# Designing an antibody against CutA

An arginine projects from a helix at the heart of this site on CutA, a bacterial divalent-cation tolerance protein, with other basic residues around it. The binder is an antibody Fv, and residues are numbered sequentially along each chain. All structures and binding outcomes here are computed, not measured.

Target: MTYLVVLVTAKDVREAKRISRLIVEKKLAACCNILSGVRSIYRWEGKVCEGREALLVIKTRRELFRPLEKEIRRVHSYRVPEIIALPLEKGSPAYLDWLSSVTRPLKRRLG

Starting design: VH: QVQLQQSGTELVMPGASVKMSCKASGYIFTNADIHWVKQRPGQGLEWIGSIDPFFLETSHNEKFKGKATLTVDESSSTAYMQLSSLTSEDSAVYFCSRSEDFTLVMAYWGQGTSVTVSS VL: DIVLTQSPAILSVSPGERVSFSCRASQNVHTFLHWYQQRTNESPRLIIKYATTLQSGIPSRFSGSGSGTDFTLSINSVESEDIADYYCQQHGPSADTFGGGTKLELK

At the start, the heavy chain meets the target's Val13, Lys17, Arg21, Ile34 and Ser36, while the light chain lies mainly against its Arg14, Arg18 and Val75. Each variant is built on the best design so far and compared with it.

1. Light-chain Gly92, in CDR-L3, makes a backbone hydrogen bond to the target's Arg14. Is Gly92Tyr bad news for predicted binding? No, it is good news, and the edit is kept. The tyrosine rests against the target's Arg18 and Val75 and hydrogen-bonds to the Val75 backbone, probably filling space that glycine leaves empty. Nearby contacts shift too: light-chain Ser94 and heavy-chain Ser50 gain bonds to Arg14, while light-chain Phe32 and Pro93 give up some of their earlier contacts.

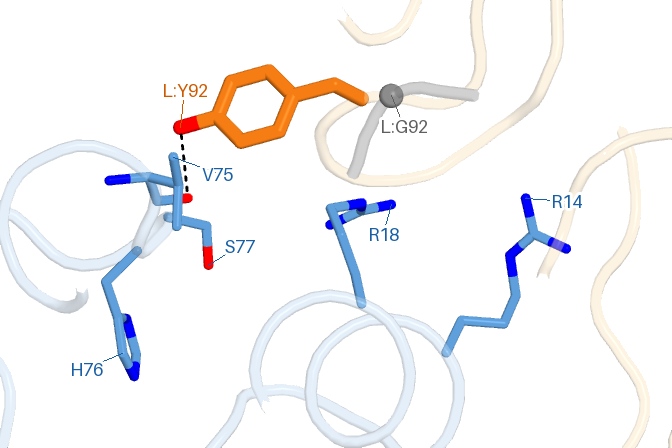
Light-chain Gly92Tyr, with the old residue in gray, the new side chain in orange and the target's Arg14, Arg18, Val75, His76 and Ser77 in blue. In every panel, a dashed line is a polar contact in that particular model; the discussion ignores those that don't recur across predictions.

2. Light-chain His30, in CDR-L1, hydrogen-bonds to the backbone of the target's Arg74 and leans on Val75. Were the binder to carry His30Trp, how would it fare? It is predicted to do worse, so histidine stays. Tryptophan lies against both target residues without the hydrogen bond. Its double ring may be too bulky here, though the contacts alone do not settle the cause.

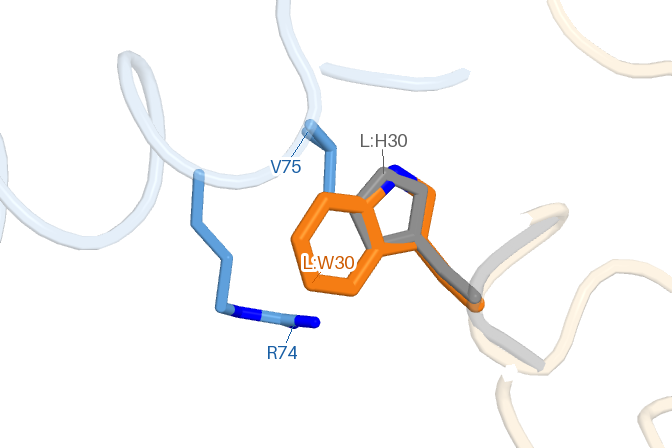
Light-chain His30Trp beside the target's Arg74 and Val75.

3. Light-chain Tyr92 covers the target's Arg18 and Val75 and bonds to the Val75 backbone. Which way does predicted binding move with Tyr92Leu? Sharply downward, and tyrosine stays. The complex can no longer be modelled with confidence, so there are no new contacts to read. A branched aliphatic side chain may be a poor substitute for a flat ring with a polar tip.

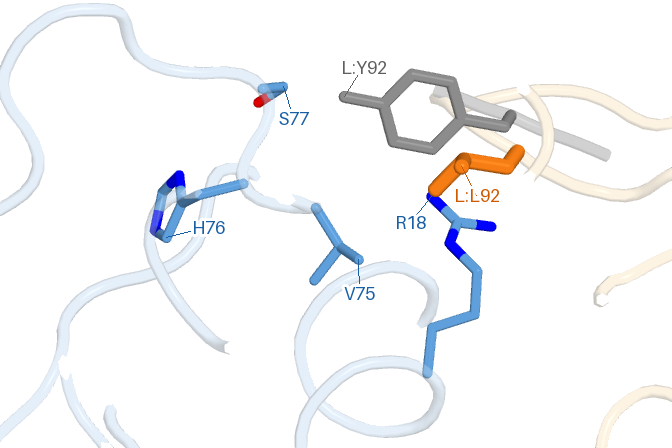
Light-chain Tyr92Leu near the target's Arg18, Val75, His76 and Ser77.

4. Heavy-chain Ser50, in CDR-H2, hydrogen-bonds to the target's Arg14. Does Ser50Gly harm predicted binding? It neither harms nor helps, and serine is retained. Glycine makes no lasting contact with the target. The serine's bond appears dispensable, perhaps because CDR-L3 already holds Arg14.

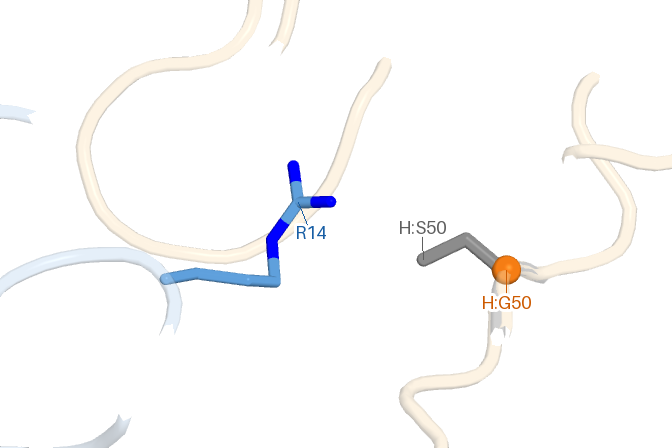
Heavy-chain Ser50Gly beside the target's Arg14.

5. Light-chain Pro93, in CDR-L3, touches the target's Ser77 and makes a backbone hydrogen bond to Arg18. How would a variant with Pro93Tyr compare? It is predicted to be far worse and is dropped. No reliable binding arrangement emerges. Proline restricts the backbone, so replacing it may unsettle the loop, and the large ring may also lack room.

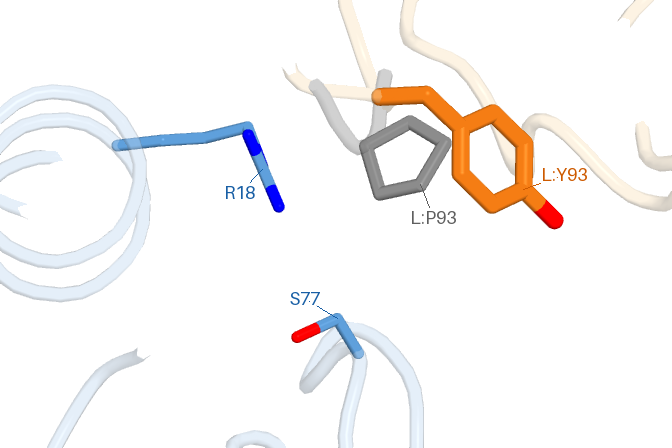
Light-chain Pro93Tyr near the target's Arg18 and Ser77.

6. Light-chain His91, also in CDR-L3, bonds through its backbone to the target's Arg18. In which direction does His91Glu take predicted binding? Upward, and the edit is carried forward. Glutamate forms a salt bridge with Arg18, and its backbone now bonds to both Arg14 and Arg18. Light-chain Ser94 gains a hydrogen bond to the target's Asp12, while heavy-chain Ser50 loses its bond to Arg14. A negative charge probably suits this arginine-rich spot better than histidine does.

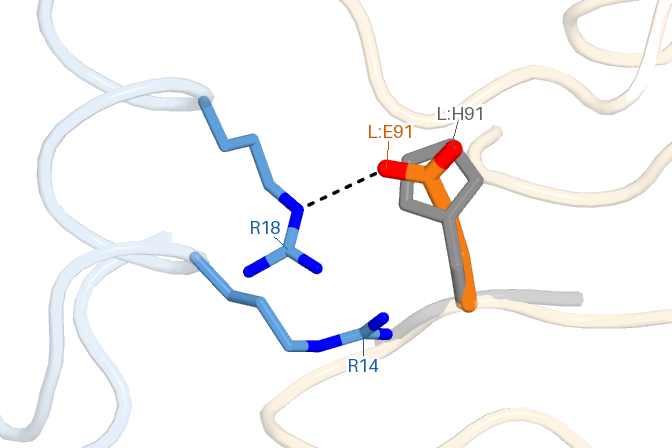
Light-chain His91Glu with the target's Arg14 and Arg18.

7. Light-chain Glu91 pairs with the target's Arg18 and makes backbone bonds to it and to Arg14. Is Glu91Ser a setback? Yes, predicted binding weakens, so glutamate stays. Serine keeps only the backbone bond to Arg18. With both histidine and serine behind glutamate, the charge pair looks like the useful feature.

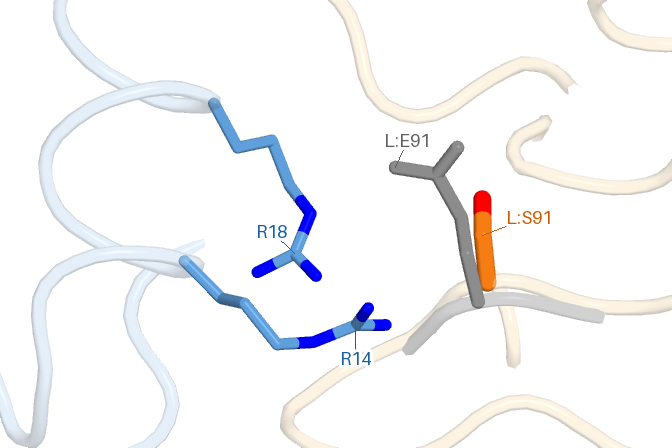
Light-chain Glu91Ser with the target's Arg14 and Arg18.

8. Heavy-chain Leu104, in CDR-H3, rests on the target's Arg14. Were the binder to carry Leu104Trp, how would it do? Worse, by prediction, and leucine is kept. Tryptophan spreads across the target's Arg14, Lys17 and Arg18, and light-chain Phe32 regains contact with the target's Leu22, but light-chain Ser94 loses its backbone bond to Arg14. The bulk may disturb the polar network around these basic residues, outweighing the broader contact.

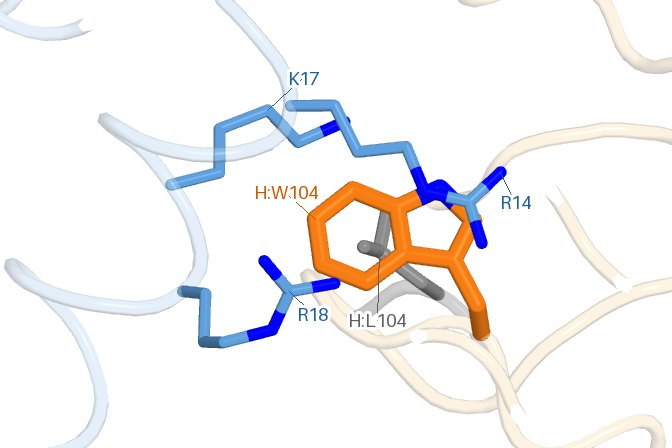
Heavy-chain Leu104Trp among the target's Arg14, Lys17 and Arg18.

9. Light-chain Pro93 still meets the target's Ser77 and the side chain of Arg18. Which way does predicted binding go with Pro93Met? Downward, so proline remains. Methionine's backbone bonds to the target's Arg14 instead, and light-chain Tyr92 trades its packing against Arg18 for a backbone bond. This rearrangement supports the idea that proline holds the loop in a useful shape.

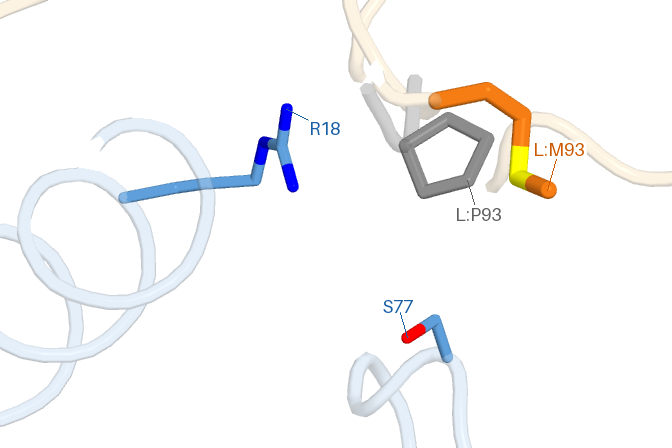
Light-chain Pro93Met near the target's Arg18 and Ser77.

10. Light-chain Phe32, in CDR-L1, lies against the target's Arg18 and Val75. Is Phe32Gly bad news for the binder? Yes, the predicted loss is large, and the edit is discarded. Glycine has no steady hold on the target. Removing the ring probably leaves a gap beside the valine and the arginine's nonpolar stem, and may loosen the loop as well.

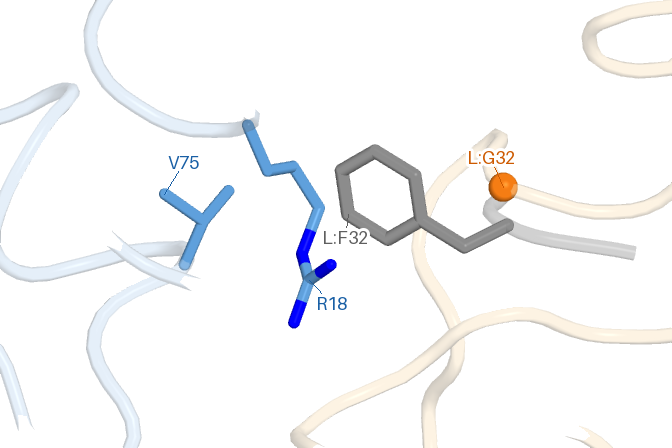
Light-chain Phe32Gly beside the target's Arg18 and Val75.

11. Light-chain Thr31, in CDR-L1, has no consistent contact with the target. How would the binder fare with Thr31Glu? It is predicted to bind better, and this variant becomes the best design so far. Glutamate forms a salt bridge with the target's Arg74. Its length and charge probably let it engage a partner that threonine leaves unused.

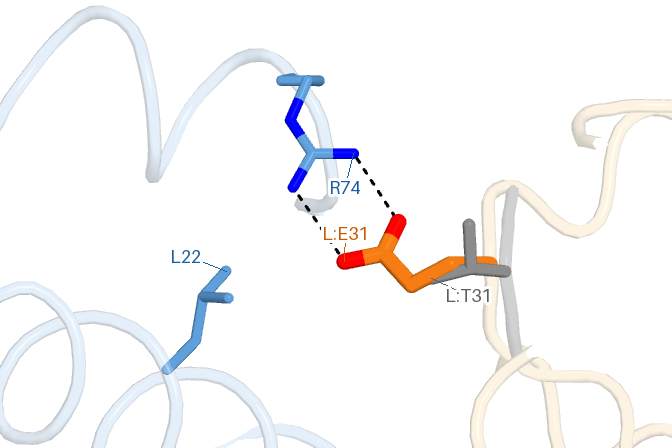
Light-chain Thr31Glu near the target's Leu22 and Arg74.

12. Light-chain Gln55, in CDR-L2, makes no lasting contact with the target. Where does predicted binding move with Gln55His? It stays about level, and glutamine is retained. Histidine finds no partner either, so the position is probably too far from the target to matter.

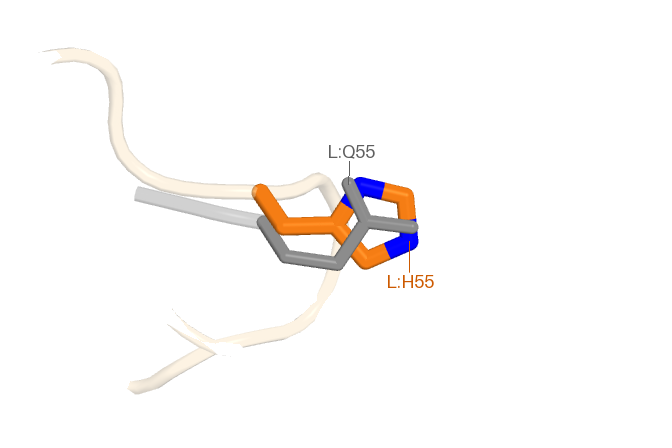
Light-chain Gln55His, with no target residue close enough to be drawn.

13. Light-chain Tyr92 sits against the target's Arg18 and Val75 and now bonds to the backbones of both Val75 and His76. Does Tyr92Asn hurt predicted binding? Yes, and it is not adopted. Asparagine only grazes Arg18. In the light chain, Glu91 loses its salt bridge, Pro93 its backbone bond to Arg18, and Ser94 its bond to the target's Asp12. The tyrosine seems to brace its neighbors as well as making contacts of its own.

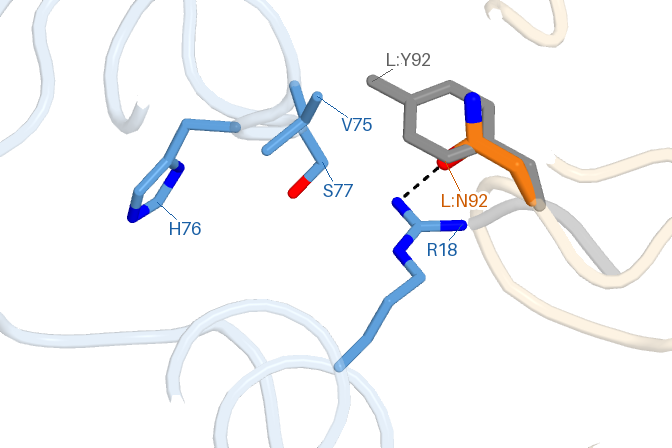
Light-chain Tyr92Asn near the target's Arg18, Val75, His76 and Ser77.

14. Light-chain Tyr92 thus spans the target's Arg18, Val75 and His76. Were the binder to carry Tyr92Gln, with its longer amide side chain, how would it compare? It is predicted to do worse, and tyrosine stays. Glutamine makes only a backbone bond to the target's Arg14. The light-chain Glu91 salt bridge again disappears, and light-chain Pro93 leaves the target's Ser77. Polarity without the ring is apparently not enough.

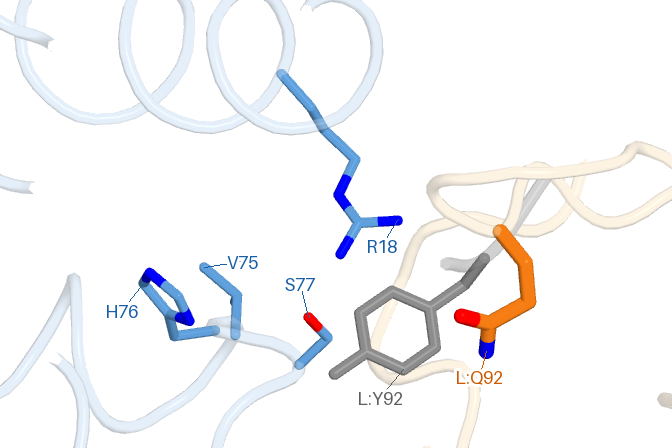
Light-chain Tyr92Gln near the target's Arg18, Val75, His76 and Ser77.

15. Light-chain Asp96, in CDR-L3, forms a salt bridge with the target's Arg14. Which direction does predicted binding take with Asp96Ser? Downward, so aspartate is kept. Serine hydrogen-bonds to Arg14, and heavy-chain Ser50 does so again, but light-chain Glu91 loses its backbone bond to that arginine. Neutral hydroxyls probably cannot make up for the missing charge.

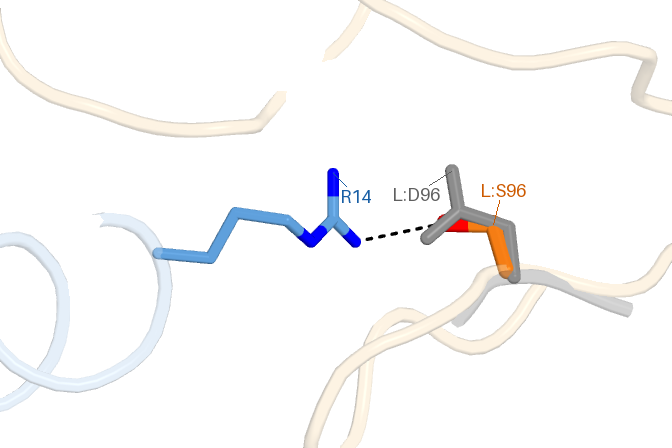
Light-chain Asp96Ser beside the target's Arg14.

16. Light-chain His30 bonds to the backbone of the target's Arg74 and touches Val75. Is His30Phe bad news for predicted binding? It is neither good nor bad, and histidine stays. Phenylalanine rests against both target residues without the hydrogen bond. That bond therefore seems replaceable, which points to size or shape as tryptophan's difficulty here.

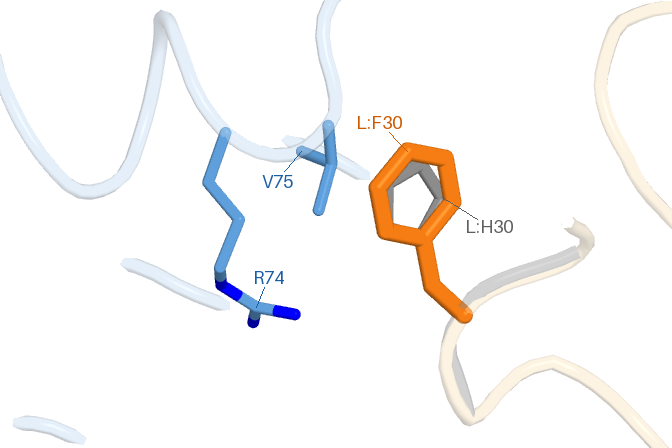
Light-chain His30Phe beside the target's Arg74 and Val75.

The best design overall is variant 11, which carries light-chain Thr31Glu, His91Glu and Gly92Tyr. It is predicted to bind far better than the starting design, and its interface is modelled with confidence.

Final design: VH: QVQLQQSGTELVMPGASVKMSCKASGYIFTNADIHWVKQRPGQGLEWIGSIDPFFLETSHNEKFKGKATLTVDESSSTAYMQLSSLTSEDSAVYFCSRSEDFTLVMAYWGQGTSVTVSS VL: DIVLTQSPAILSVSPGERVSFSCRASQNVHEFLHWYQQRTNESPRLIIKYATTLQSGIPSRFSGSGSGTDFTLSINSVESEDIADYYCQQEYPSADTFGGGTKLELK

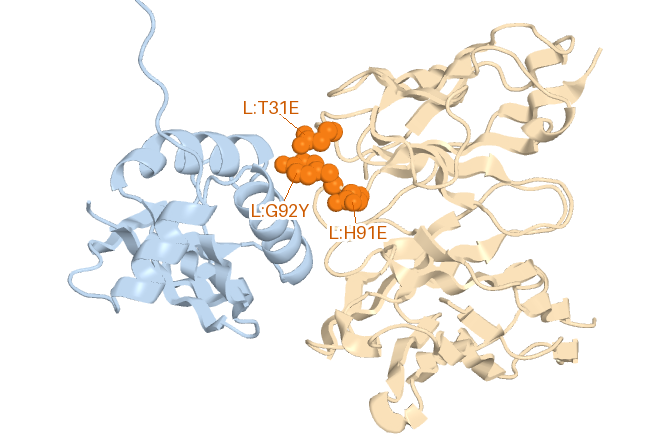
The final complex, with the target in pale blue, the binder in pale orange and the side chains that differ from the start as orange spheres.

For this target, the predictions favor acidic side chains facing its arginines: light-chain Asp96 for Arg14, Glu91 for Arg18 and Glu31 for Arg74. They also favor aromatic rings against the target's Arg18 and Val75, supplied by light-chain Phe32 and Tyr92, with the tyrosine also bonding to the target's backbone. Light-chain Pro93 is preferred, probably for loop shape, and either histidine or phenylalanine serves at light-chain position 30.

In the heavy chain, Asp33 and Asp52 pair with the target's Lys17, Glu57 pairs with Arg52, and Phe55 covers Val13, Ile34 and Ser36, although no edit tests their importance. Heavy-chain position 50 and light-chain position 55 tolerate the changes tried, without predicted gain.

The predictions argue against swapping the acids at light-chain 91 and 96 for serine, removing the rings at light-chain 32 and 92, replacing light-chain Pro93, or placing tryptophan at light-chain 30 or heavy-chain 104. They favor matched charge and well-fitted rings over sheer bulk.